The target is a MoaD/ThiS family protein from Candidatus Verstraetearchaeota.

Target sequence (residues named without a prefix): MGKVTVKFYQDIRDAAGVPSVEIEIEGPTPLTFFLENLAGRFERLKPLLGSLQTERAAAIVLVNGRAPIPISSAVLVGGEEISILPMVEGG

Starting antibody Fv (heavy chain H: and light chain L:, each numbered sequentially): VH: EVQLQESGPSLVKPSQTLSLTCSVTGDSITIDIDNWIRKFPGNKLEYMGYIVGENYTRYNPSLESRISITRDTSKNQYYLQLNSVTTEDTATYFCARVSLYTRRHYWGQGTTLTVSS VL: QAVVTQESALTTSPGETVTLTCRSSTGAVTTSNHANWVQEKPDHLFTGLIGGTSRRLPGVPARFSGSLIGDKAALTITGAQTEDEAIYFCALYDGTVWVFGGGTKLTVL

Co-folded model of the target and the binder:
Amino acid sequence: MGKVTVKFYQDIRDAAGVPSVEIEIEGPTPLTFFLENLAGRFERLKPLLGSLQTERAAAIVLVNGRAPIPISSAVLVGGEEISILPMVEGG
Amino acid sequence: EVQLQESGPSLVKPSQTLSLTCSVTGDSITIDIDNWIRKFPGNKLEYMGYIVGENYTRYNPSLESRISITRDTSKNQYYLQLNSVTTEDTATYFCARVSLYTRRHYWGQGTTLTVSS
Amino acid sequence: QAVVTQESALTTSPGETVTLTCRSSTGAVTTSNHANWVQEKPDHLFTGLIGGTSRRLPGVPARFSGSLIGDKAALTITGAQTEDEAIYFCALYDGTVWVFGGGTKLTVL
């Protein structure tokens, strides 16, 4: 059993309605599957979260401060902190 | 309060590599976007690029073959490396941080670099 | 890259409303360009004012507002103050990085 913490920033935080959420996972979970499940919990984030596996991603995803490149390369095992950041807030 | 300070050489010869450091004090707790901007003689600004987290970078396409931005979170510093400089790289270089938690923007005081033989 | 064009200079008086504009060579400025406005005072004192077209950054006086007017991004100062004399830059996001305009020198006298 393991917990994954998701932190939301800027407009993404506003759409989520909370600054963070903890989600339990039952074993090794591909990040992409985790994000699909997260989209089911946060309806206002569905378009954004659906974009993350495309070339038109609207957000940056960090796992423990590092971007997985590609995003499909990450597998969560519990204890990770996921940060979801807007792509265009730089500058 | 949060302060940014640029440091590095004031003079570099053509074809060499410029290396600058941005030191940040007063804030190291949140996820931030760390930027480099330069101001040329004649008051033109150019956005150079940014780093988020340990490894997510985006660069101005005009510089992409020569630029590298990195960070060391343990020192609360981030870095600019610009390869193969020419006299056209003479400018005042600024670091700037965007706090994604507070939405505040912080600018350094700038450091002037001259590229000359 | 786009060319971002601003008025080179504008003059106003204390208490007056002045609007600075920011135009892109590639077409109309939209919210997708996330216009930013930055103030520069001597010596190299940069202060962010507006992000995301119209979002006033924390600590910025309420007299500053950002908008789209026609095909341009705009910074409006409602009731200009003498301390607002400065150079104002806009930056437009092109999908990868920001492109700065040439800056507008605002004189308040």
């Amino acid at each position: 059993m393991g917990k994954v913490t998701v932190k939301f920033y800027q407009d993404i935080r506003d759409a989520a309605g909370v600054p963070s959420v903890e989600i339990e996972i039952e074993g090794p979970t591909p990040l992409t599957f985790f994000l699909e499940n997260l989209a089911g919990r946060f309806e206002r984030l569905k378009p954004l979260l659906g974009s993350l596996q495309t070339e038109r991603a609207a957000a940056i995803v960090l796992v423990n401060g590092r971007a997985p490149i590609p995003i499909s390369s990450a597998v969560l095992v519990g204890g990770e902190e996921i940060s979801i950041l807007p792509m265009v807030e730089g500058g | 309060e949060v302060q940014l300070q640029e440091s590095g050489p004031s003079l570099v010869k053509p074809s060499q590599t410029l290396s600058l450091t941005c030191s940040v004090t007063g804030d190291s707790i949140t996820i931030d976007i760390d930027n480099w901007i330069r101001k040329f003689p004649g008051n033109k600004l150019e956005y150079m690029g940014y780093i988020v987290g340990e490894n997510y970078t985006r660069y101005n396409p005009s510089l992409e073959s020569r630029i590298s931005i990195t960070r060391d979170t343990s020192k609360n510093q981030y870095y600019l490396q610009l390869n193969s400089v020419t006299t056209e790289d003479t400018a005042t270089y600024f670091c700037a941080r965007v706090s994604l938690y507070t939405r505040r923007h912080y600018w350094g005081q700038g450091t002037t670099l001259t590229v000359s033989s | 890259q786009a060319v971002v064009t601003q008025e080179s200079a504008l003059t106003t008086s204390p208490g007056e409303t002045v609007t600075l504009t920011c135009r892109s060579s590639t077409g109309a400025v939209t919210t997708s360009n996330h216009a930013n406005w930055v103030q520069e005072k001597p010596d190299h004192l940069f202060t962010g004012l507006i992000g995301g077209t119209s979002r006033r950054l924390p600590g910025v006086p309420a007299r500053f507002s950002g908008s789209l007017i026609g095909d341009k991004a705009a910074l409006t100062i409602t009731g200009a103050q003498t301390e607002d004399e400065a150079i104002y830059f806009c930056a437009l996001y092109d999908g990868t990085v920001w492109v700065f305009g040439g800056g507008t020198k605002l004189t308040v006298l």

All the structures and outcomes here are computed predictions, plausible but untested by experiment.

Q: True or false: compared with the starting design, our first baseline, H:valine 52 to methionine changes predicted binding very little.

A: False; predicted binding deteriorates sharply. H:Val52, in CDR-H2, lightly brushes the target's hydrophobic Ile60, Leu62 and Leu85. With methionine, the model finds no reliable placement for the antibody. The chemistry suits the patch, so the longer side chain may simply lack room. Valine stays.

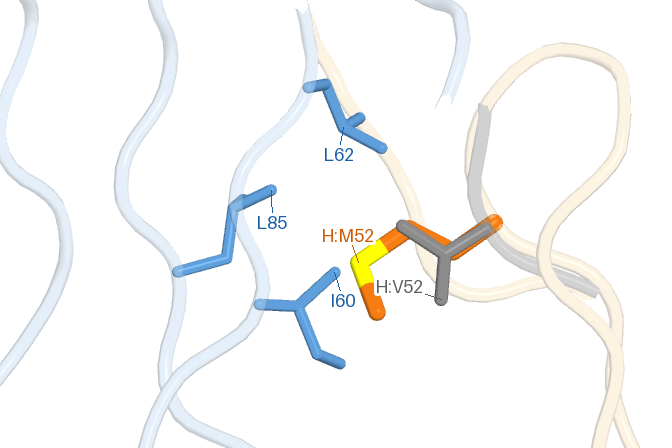
H:valine 52 to methionine, with the old side chain gray, the new one orange, and target Ile60, Leu62 and Leu85 blue. In every panel, a dashed line is a polar contact in that particular model; the text goes by what most predictions agree on, which may be fewer bonds.

Q: Does H:glutamate 54 to leucine favour modelled binding or disfavour it?

A: It strongly disfavours it in the model, and the baseline stands. H:Glu54, in CDR-H2, packs against Arg66, forms a salt bridge with it, and shares a backbone hydrogen bond with Gly65. The leucine candidate has no dependable pose. An acidic side chain probably suits the neighbourhood of Arg66 better than a hydrophobic one.

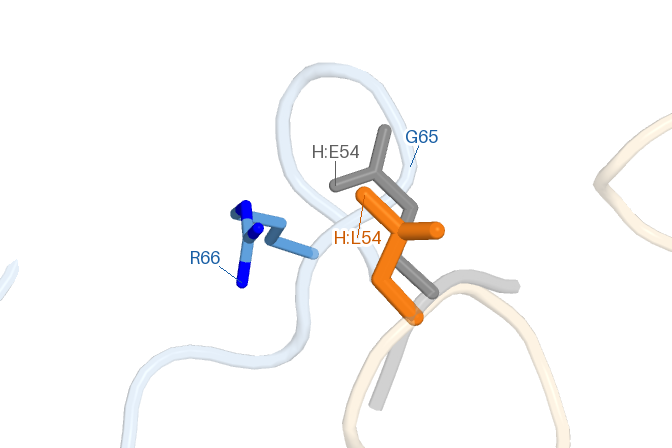
H:glutamate 54 to leucine, with target Gly65 and Arg66.

Q: What's H:tyrosine 56 to glycine likely to do to binding?

A: Likely diminish it greatly. H:Tyr56, also in CDR-H2, rests against Ile60 and Ala67. Glycine leaves the complex uncertain, presumably because it removes the ring covering these nonpolar residues and loosens the loop. The change is dropped.

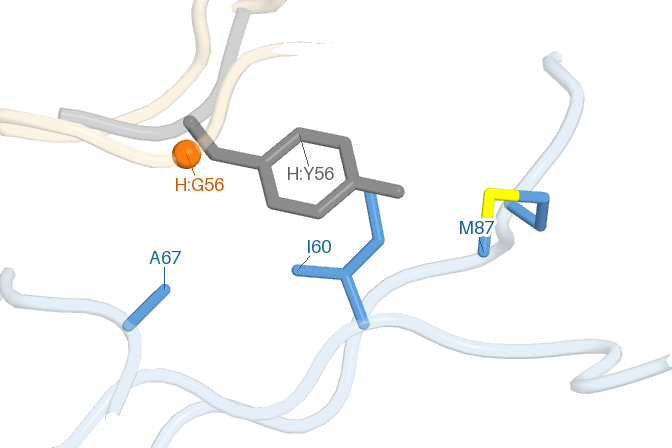
H:tyrosine 56 to glycine, with target Ile60, Ala67 and Met87.

Q: True or false: compared with the baseline, L:tyrosine 93 to phenylalanine changes predicted binding very little.

A: True. Either ring at this CDR-L3 position lies against Val88, which suggests that the hydroxyl adds little to the contact. With no clear gain, the baseline keeps tyrosine.

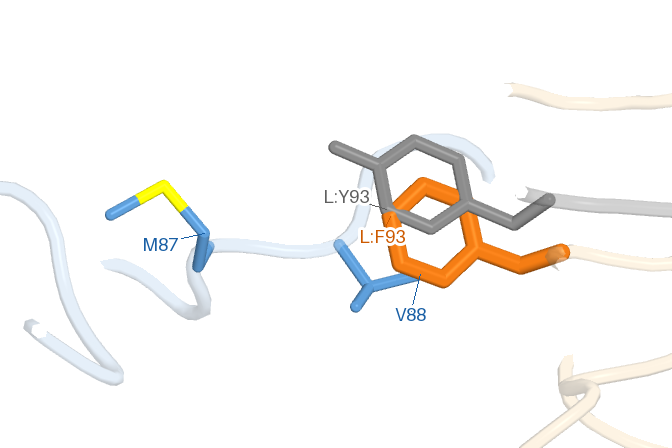
L:tyrosine 93 to phenylalanine, with target Met87 and Val88.

Q: Do H:tyrosine 56 to leucine, H:valine 98 to isoleucine and L:tryptophan 98 to phenylalanine together favour predicted binding or disfavour it?

A: They disfavour it heavily, and none is kept. In the baseline, H:Tyr56 meets Ile60 and Ala67, H:Val98 in CDR-H3 grazes Glu89 and Gly91, and L:Trp98 in CDR-L3 lies against Gly90. The candidate cannot be positioned with confidence. All the replacements are hydrophobic, so shape may be the problem, but no single change can be blamed.

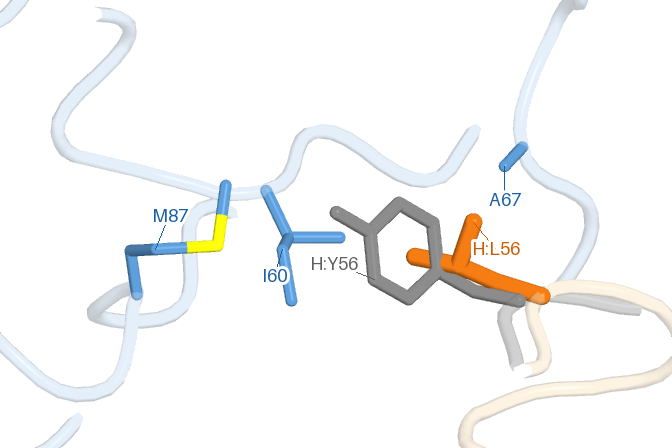
H:tyrosine 56 to leucine, with target Ile60, Ala67 and Met87.

Q: What are H:glycine 53 to arginine, H:tyrosine 56 to phenylalanine and H:leucine 100 to phenylalanine likely to do to binding?

A: Likely diminish it greatly, so the baseline holds. H:Gly53 in CDR-H2 just reaches Leu62 and Gly65, while H:Tyr56 covers Ile60 and Ala67. H:Leu100 in CDR-H3 nestles against Tyr9, Gln10 and Leu85, and its backbone hydrogen-bonds to Gln10. No trustworthy arrangement emerges for the candidate. Extra bulk at H:53 or H:100 could crowd the interface, though the effects cannot be separated.

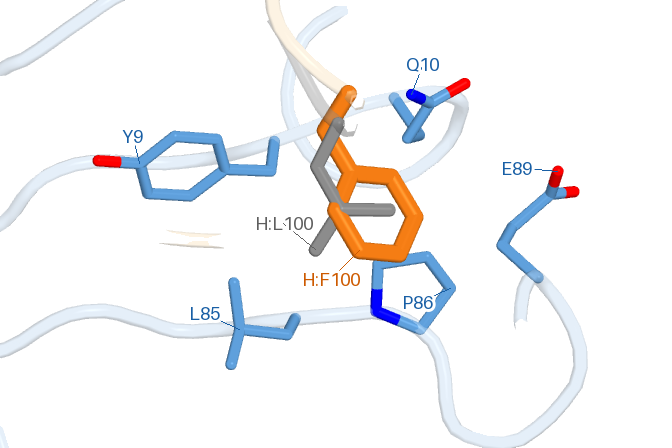
H:leucine 100 to phenylalanine, overlaid on the baseline pose, with target Tyr9, Gln10, Leu85, Pro86 and Glu89.

Q: True or false: L:asparagine 36 to serine changes modelled binding very little.

A: True. Neither residue at this CDR-L1 position keeps a consistent contact with the target, so exchanging one small polar side chain for another probably leaves the interface undisturbed. Asparagine remains.

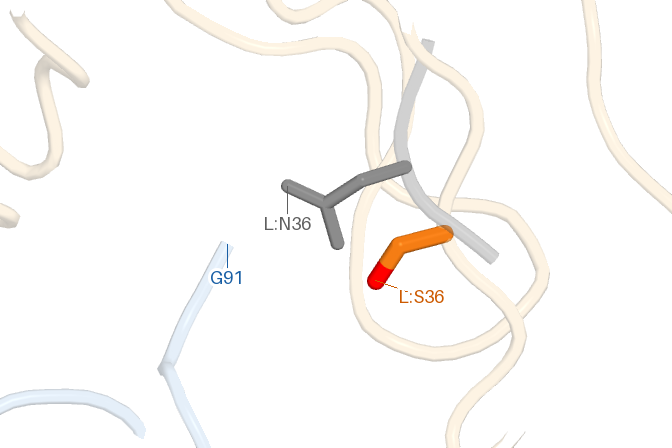
L:asparagine 36 to serine, with target Gly91.

Q: Does H:valine 52 to leucine favour predicted binding or disfavour it?

A: It disfavours it by a wide margin, and valine again stays. Its light contact with Ile60, Leu62 and Leu85 gives way to an uncertain pose. Since methionine fares similarly, this position appears to need a compact side chain, and hydrophobicity alone is not enough.

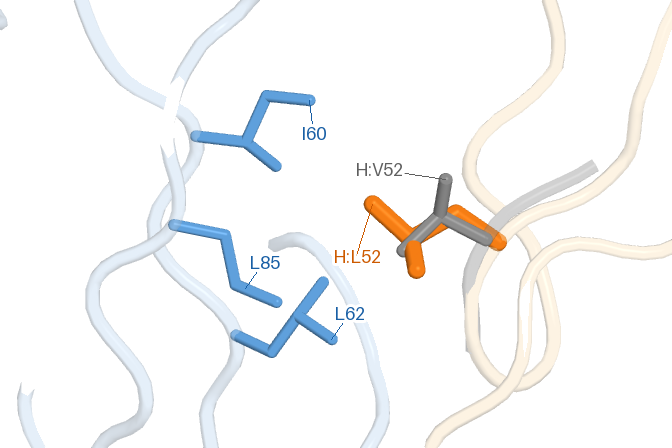
H:valine 52 to leucine, with target Ile60, Leu62 and Leu85.

Q: What are H:glycine 53 to valine, H:valine 98 to arginine and L:histidine 34 to phenylalanine likely to do to binding?

A: Likely diminish it severely, and all are discarded. Beforehand, H:Gly53 skims Leu62 and Gly65, H:Val98 skims Glu89 and Gly91, and L:His34 in CDR-L1 leans on Val88. Afterwards, the complex is too uncertain for contacts to be read. Each change adds bulk, so crowding is plausible, even though arginine might seem a natural partner for Glu89. The responsible change is unknown.

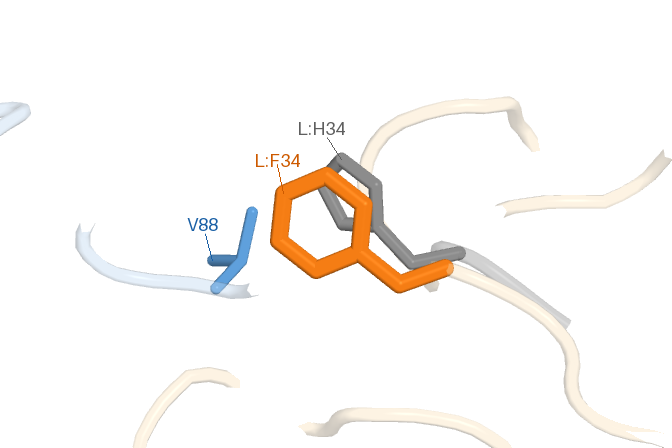
L:histidine 34 to phenylalanine, overlaid on the baseline pose, with target Val88.

Q: True or false: compared with the baseline, H:valine 98 to glutamate changes predicted binding very little.

A: False; predicted binding deteriorates, and the change is dropped. Valine sits at the edge of contact with Glu89 and the terminal Gly91, whereas glutamate yields no reliable pose. A negative charge may be repelled by this acidic end of the target, or be costly to bury.

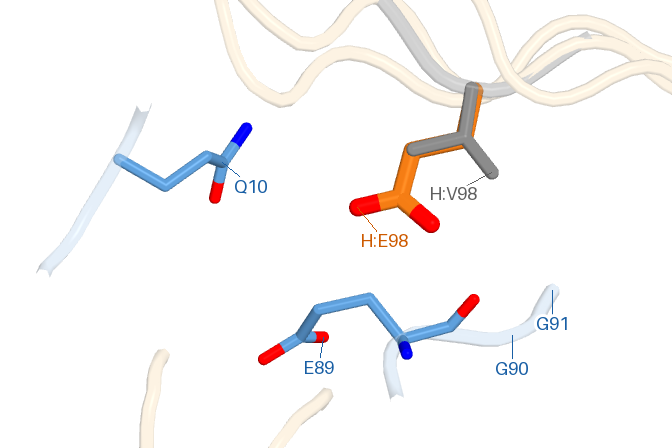
H:valine 98 to glutamate, with target Gln10, Glu89, Gly90 and Gly91.

Q: Does H:tyrosine 101 to glutamate favour modelled binding or disfavour it?

A: It strongly favours it in the model, and this candidate becomes the baseline. H:Tyr101, in CDR-H3, makes only glancing contact with Tyr9, Gln10 and Arg13. Glutamate forms a salt bridge with Arg13, on a target helix. The gain may come from pairing those charges, from removing a large and poorly engaged ring, or from both.

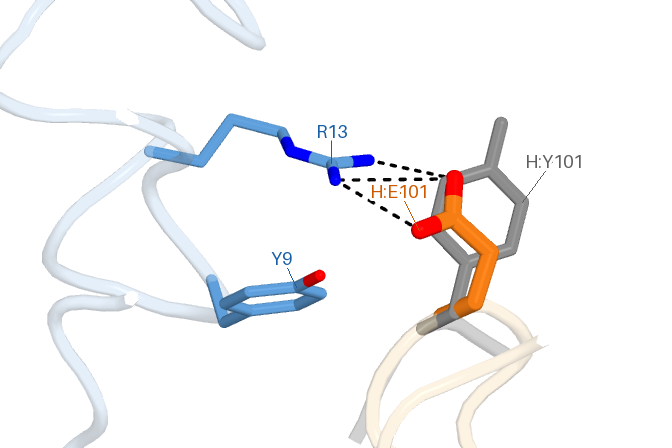
H:tyrosine 101 to glutamate, with target Tyr9 and Arg13.

Q: What are H:glutamate 54 to aspartate, H:tyrosine 56 to phenylalanine and L:threonine 96 to isoleucine likely to do to binding?

A: Likely enhance it, and all three join H:Glu101 in the baseline. H:Phe56 keeps the contacts with Ile60 and Ala67 and adds Met87. The shorter H:Asp54 retains the backbone hydrogen bond with Gly65 but gives up the packing and salt bridge with Arg66. Neither residue at L:96, in CDR-L3, steadily touches the target. Elsewhere, H:Arg103 loses its hydrogen bond to Gln10. Broader hydrophobic packing may outweigh the polar losses, but no change can take the credit alone.

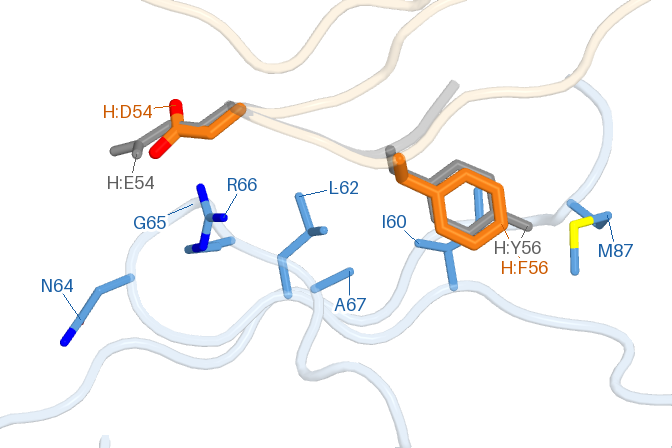
H:tyrosine 56 to phenylalanine and H:glutamate 54 to aspartate, with target residues including Ile60, Gly65, Arg66, Ala67 and Met87.

Q: True or false: compared with this baseline, H:isoleucine 33 to phenylalanine changes predicted binding very little.

A: False; predicted binding improves, and the change is carried forward. H:Ile33, in CDR-H1, lies against the charged Glu89. Phenylalanine instead meets Ile60, Met87 and Val88, nonpolar partners that probably suit a hydrophobic side chain better. H:Val52 also settles against Leu85, H:Asp54 against Arg66 and H:Arg58 against Met87, suggesting a closer fit for CDR-H2.

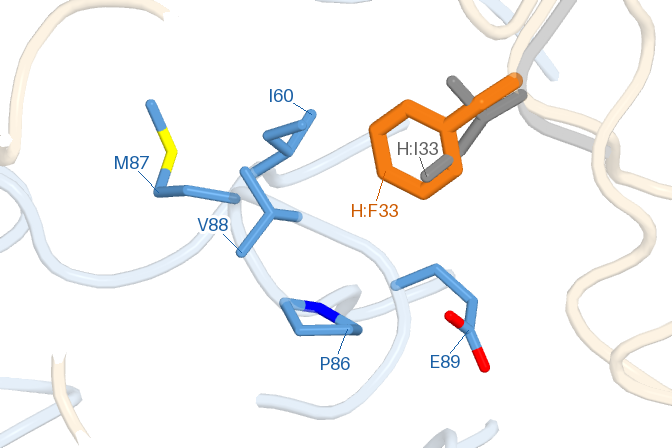
H:isoleucine 33 to phenylalanine, with target Ile60, Pro86, Met87, Val88 and Glu89.

Q: Does H:phenylalanine 33 to leucine favour predicted binding or disfavour it?

A: It disfavours it, so phenylalanine stays. Where the ring reaches Ile60, Met87 and Val88, leucine holds no lasting contact, and H:Arg58 loses touch with Met87. With both leucine and isoleucine falling short, the ring's reach and flat face seem to matter.

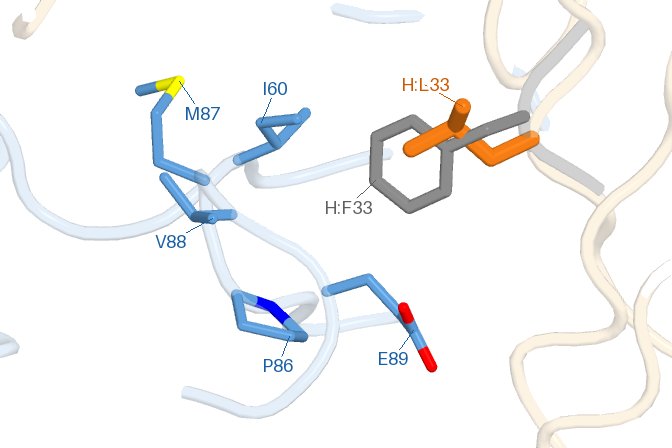
H:phenylalanine 33 to leucine, with target Ile60, Pro86, Met87, Val88 and Glu89.

Q: What are H:valine 98 to alanine, H:leucine 100 to isoleucine and H:glutamate 101 to proline likely to do to binding?

A: Likely very little, and the baseline is unchanged. H:Ala98 touches Glu89, as valine now does. H:Ile100 preserves the backbone hydrogen bond to Gln10 and the packing with Gln10 and Leu85, while trading Glu89 for Tyr9. H:Pro101 loses the Arg13 salt bridge and finds no steady partner. Elsewhere, H:His105 gains a hydrogen bond to Glu89, H:Phe33 exchanges Ile60 for Glu89, and H:Val52 loses its packing with Leu85. Gains may offset losses, or the earlier benefit at H:101 may owe much to removing tyrosine; the contacts do not settle which.

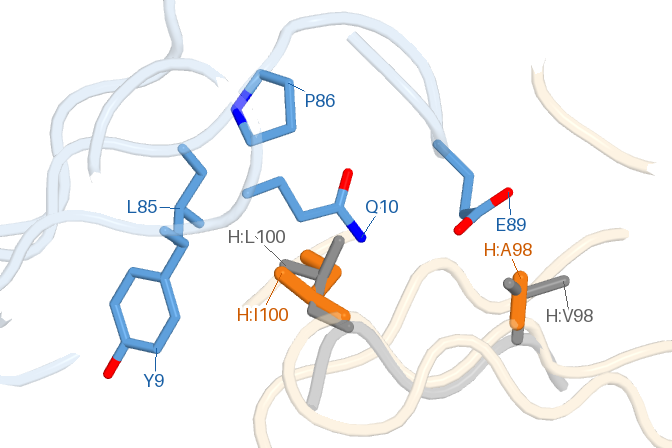
H:leucine 100 to isoleucine and H:valine 98 to alanine, with target Tyr9, Gln10, Leu85, Pro86 and Glu89.

Q: Which design comes out best overall?

A: The one carrying H:Phe33, H:Asp54, H:Phe56, H:Glu101 and L:Ile96. It is predicted to bind far better than the starting design, and its interface is modelled with confidence.

Its sequence: VH: EVQLQESGPSLVKPSQTLSLTCSVTGDSITIDFDNWIRKFPGNKLEYMGYIVGDNFTRYNPSLESRISITRDTSKNQYYLQLNSVTTEDTATYFCARVSLETRRHYWGQGTTLTVSS VL: QAVVTQESALTTSPGETVTLTCRSSTGAVTTSNHANWVQEKPDHLFTGLIGGTSRRLPGVPARFSGSLIGDKAALTITGAQTEDEAIYFCALYDGIVWVFGGGTKLTVL

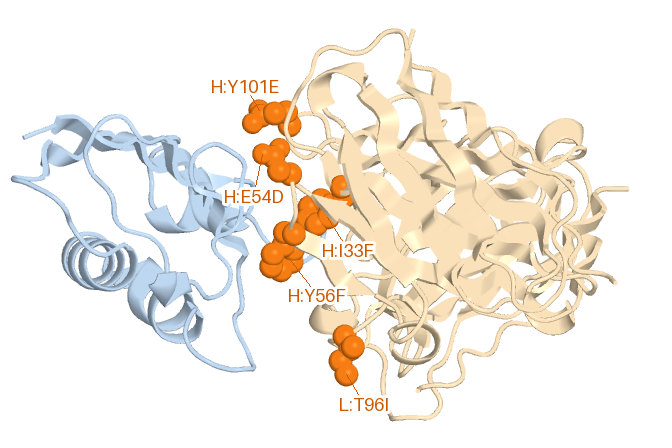
The whole final complex, with the target pale blue, the antibody pale orange, and side chains that differ from the start as orange spheres.

Q: What does this target want from a binder?

A: The predictions favour well-fitted hydrophobic cover over Ile60, Leu85, Met87 and Val88. That means phenylalanine at H:33, an aromatic ring at H:56, compact valine at H:52, and leucine or perhaps isoleucine at H:100. H:Ile31 adds contact with Tyr9 and Leu85, while the rings of L:His34, L:Tyr93 and L:Trp98 gather around Val88.

Around that core, the favoured design has an acidic residue at H:54 beside Arg66, and glutamate in place of tyrosine at H:101 beside Arg13, although a salt bridge appears dispensable at either position. H:Arg103 and L:Arg55 pair with Glu89. Hydrogen bonds link H:Tyr50, H:Asp54 and H:Asn55 to the target's backbone, and the backbone of H:Leu100 to Gln10.

The predictions argue against longer side chains at H:52, leucine at H:33 or H:54, glycine at H:56 and glutamate at H:98. Keeping H:Gly53 also looks prudent, though its replacements appear only alongside other changes.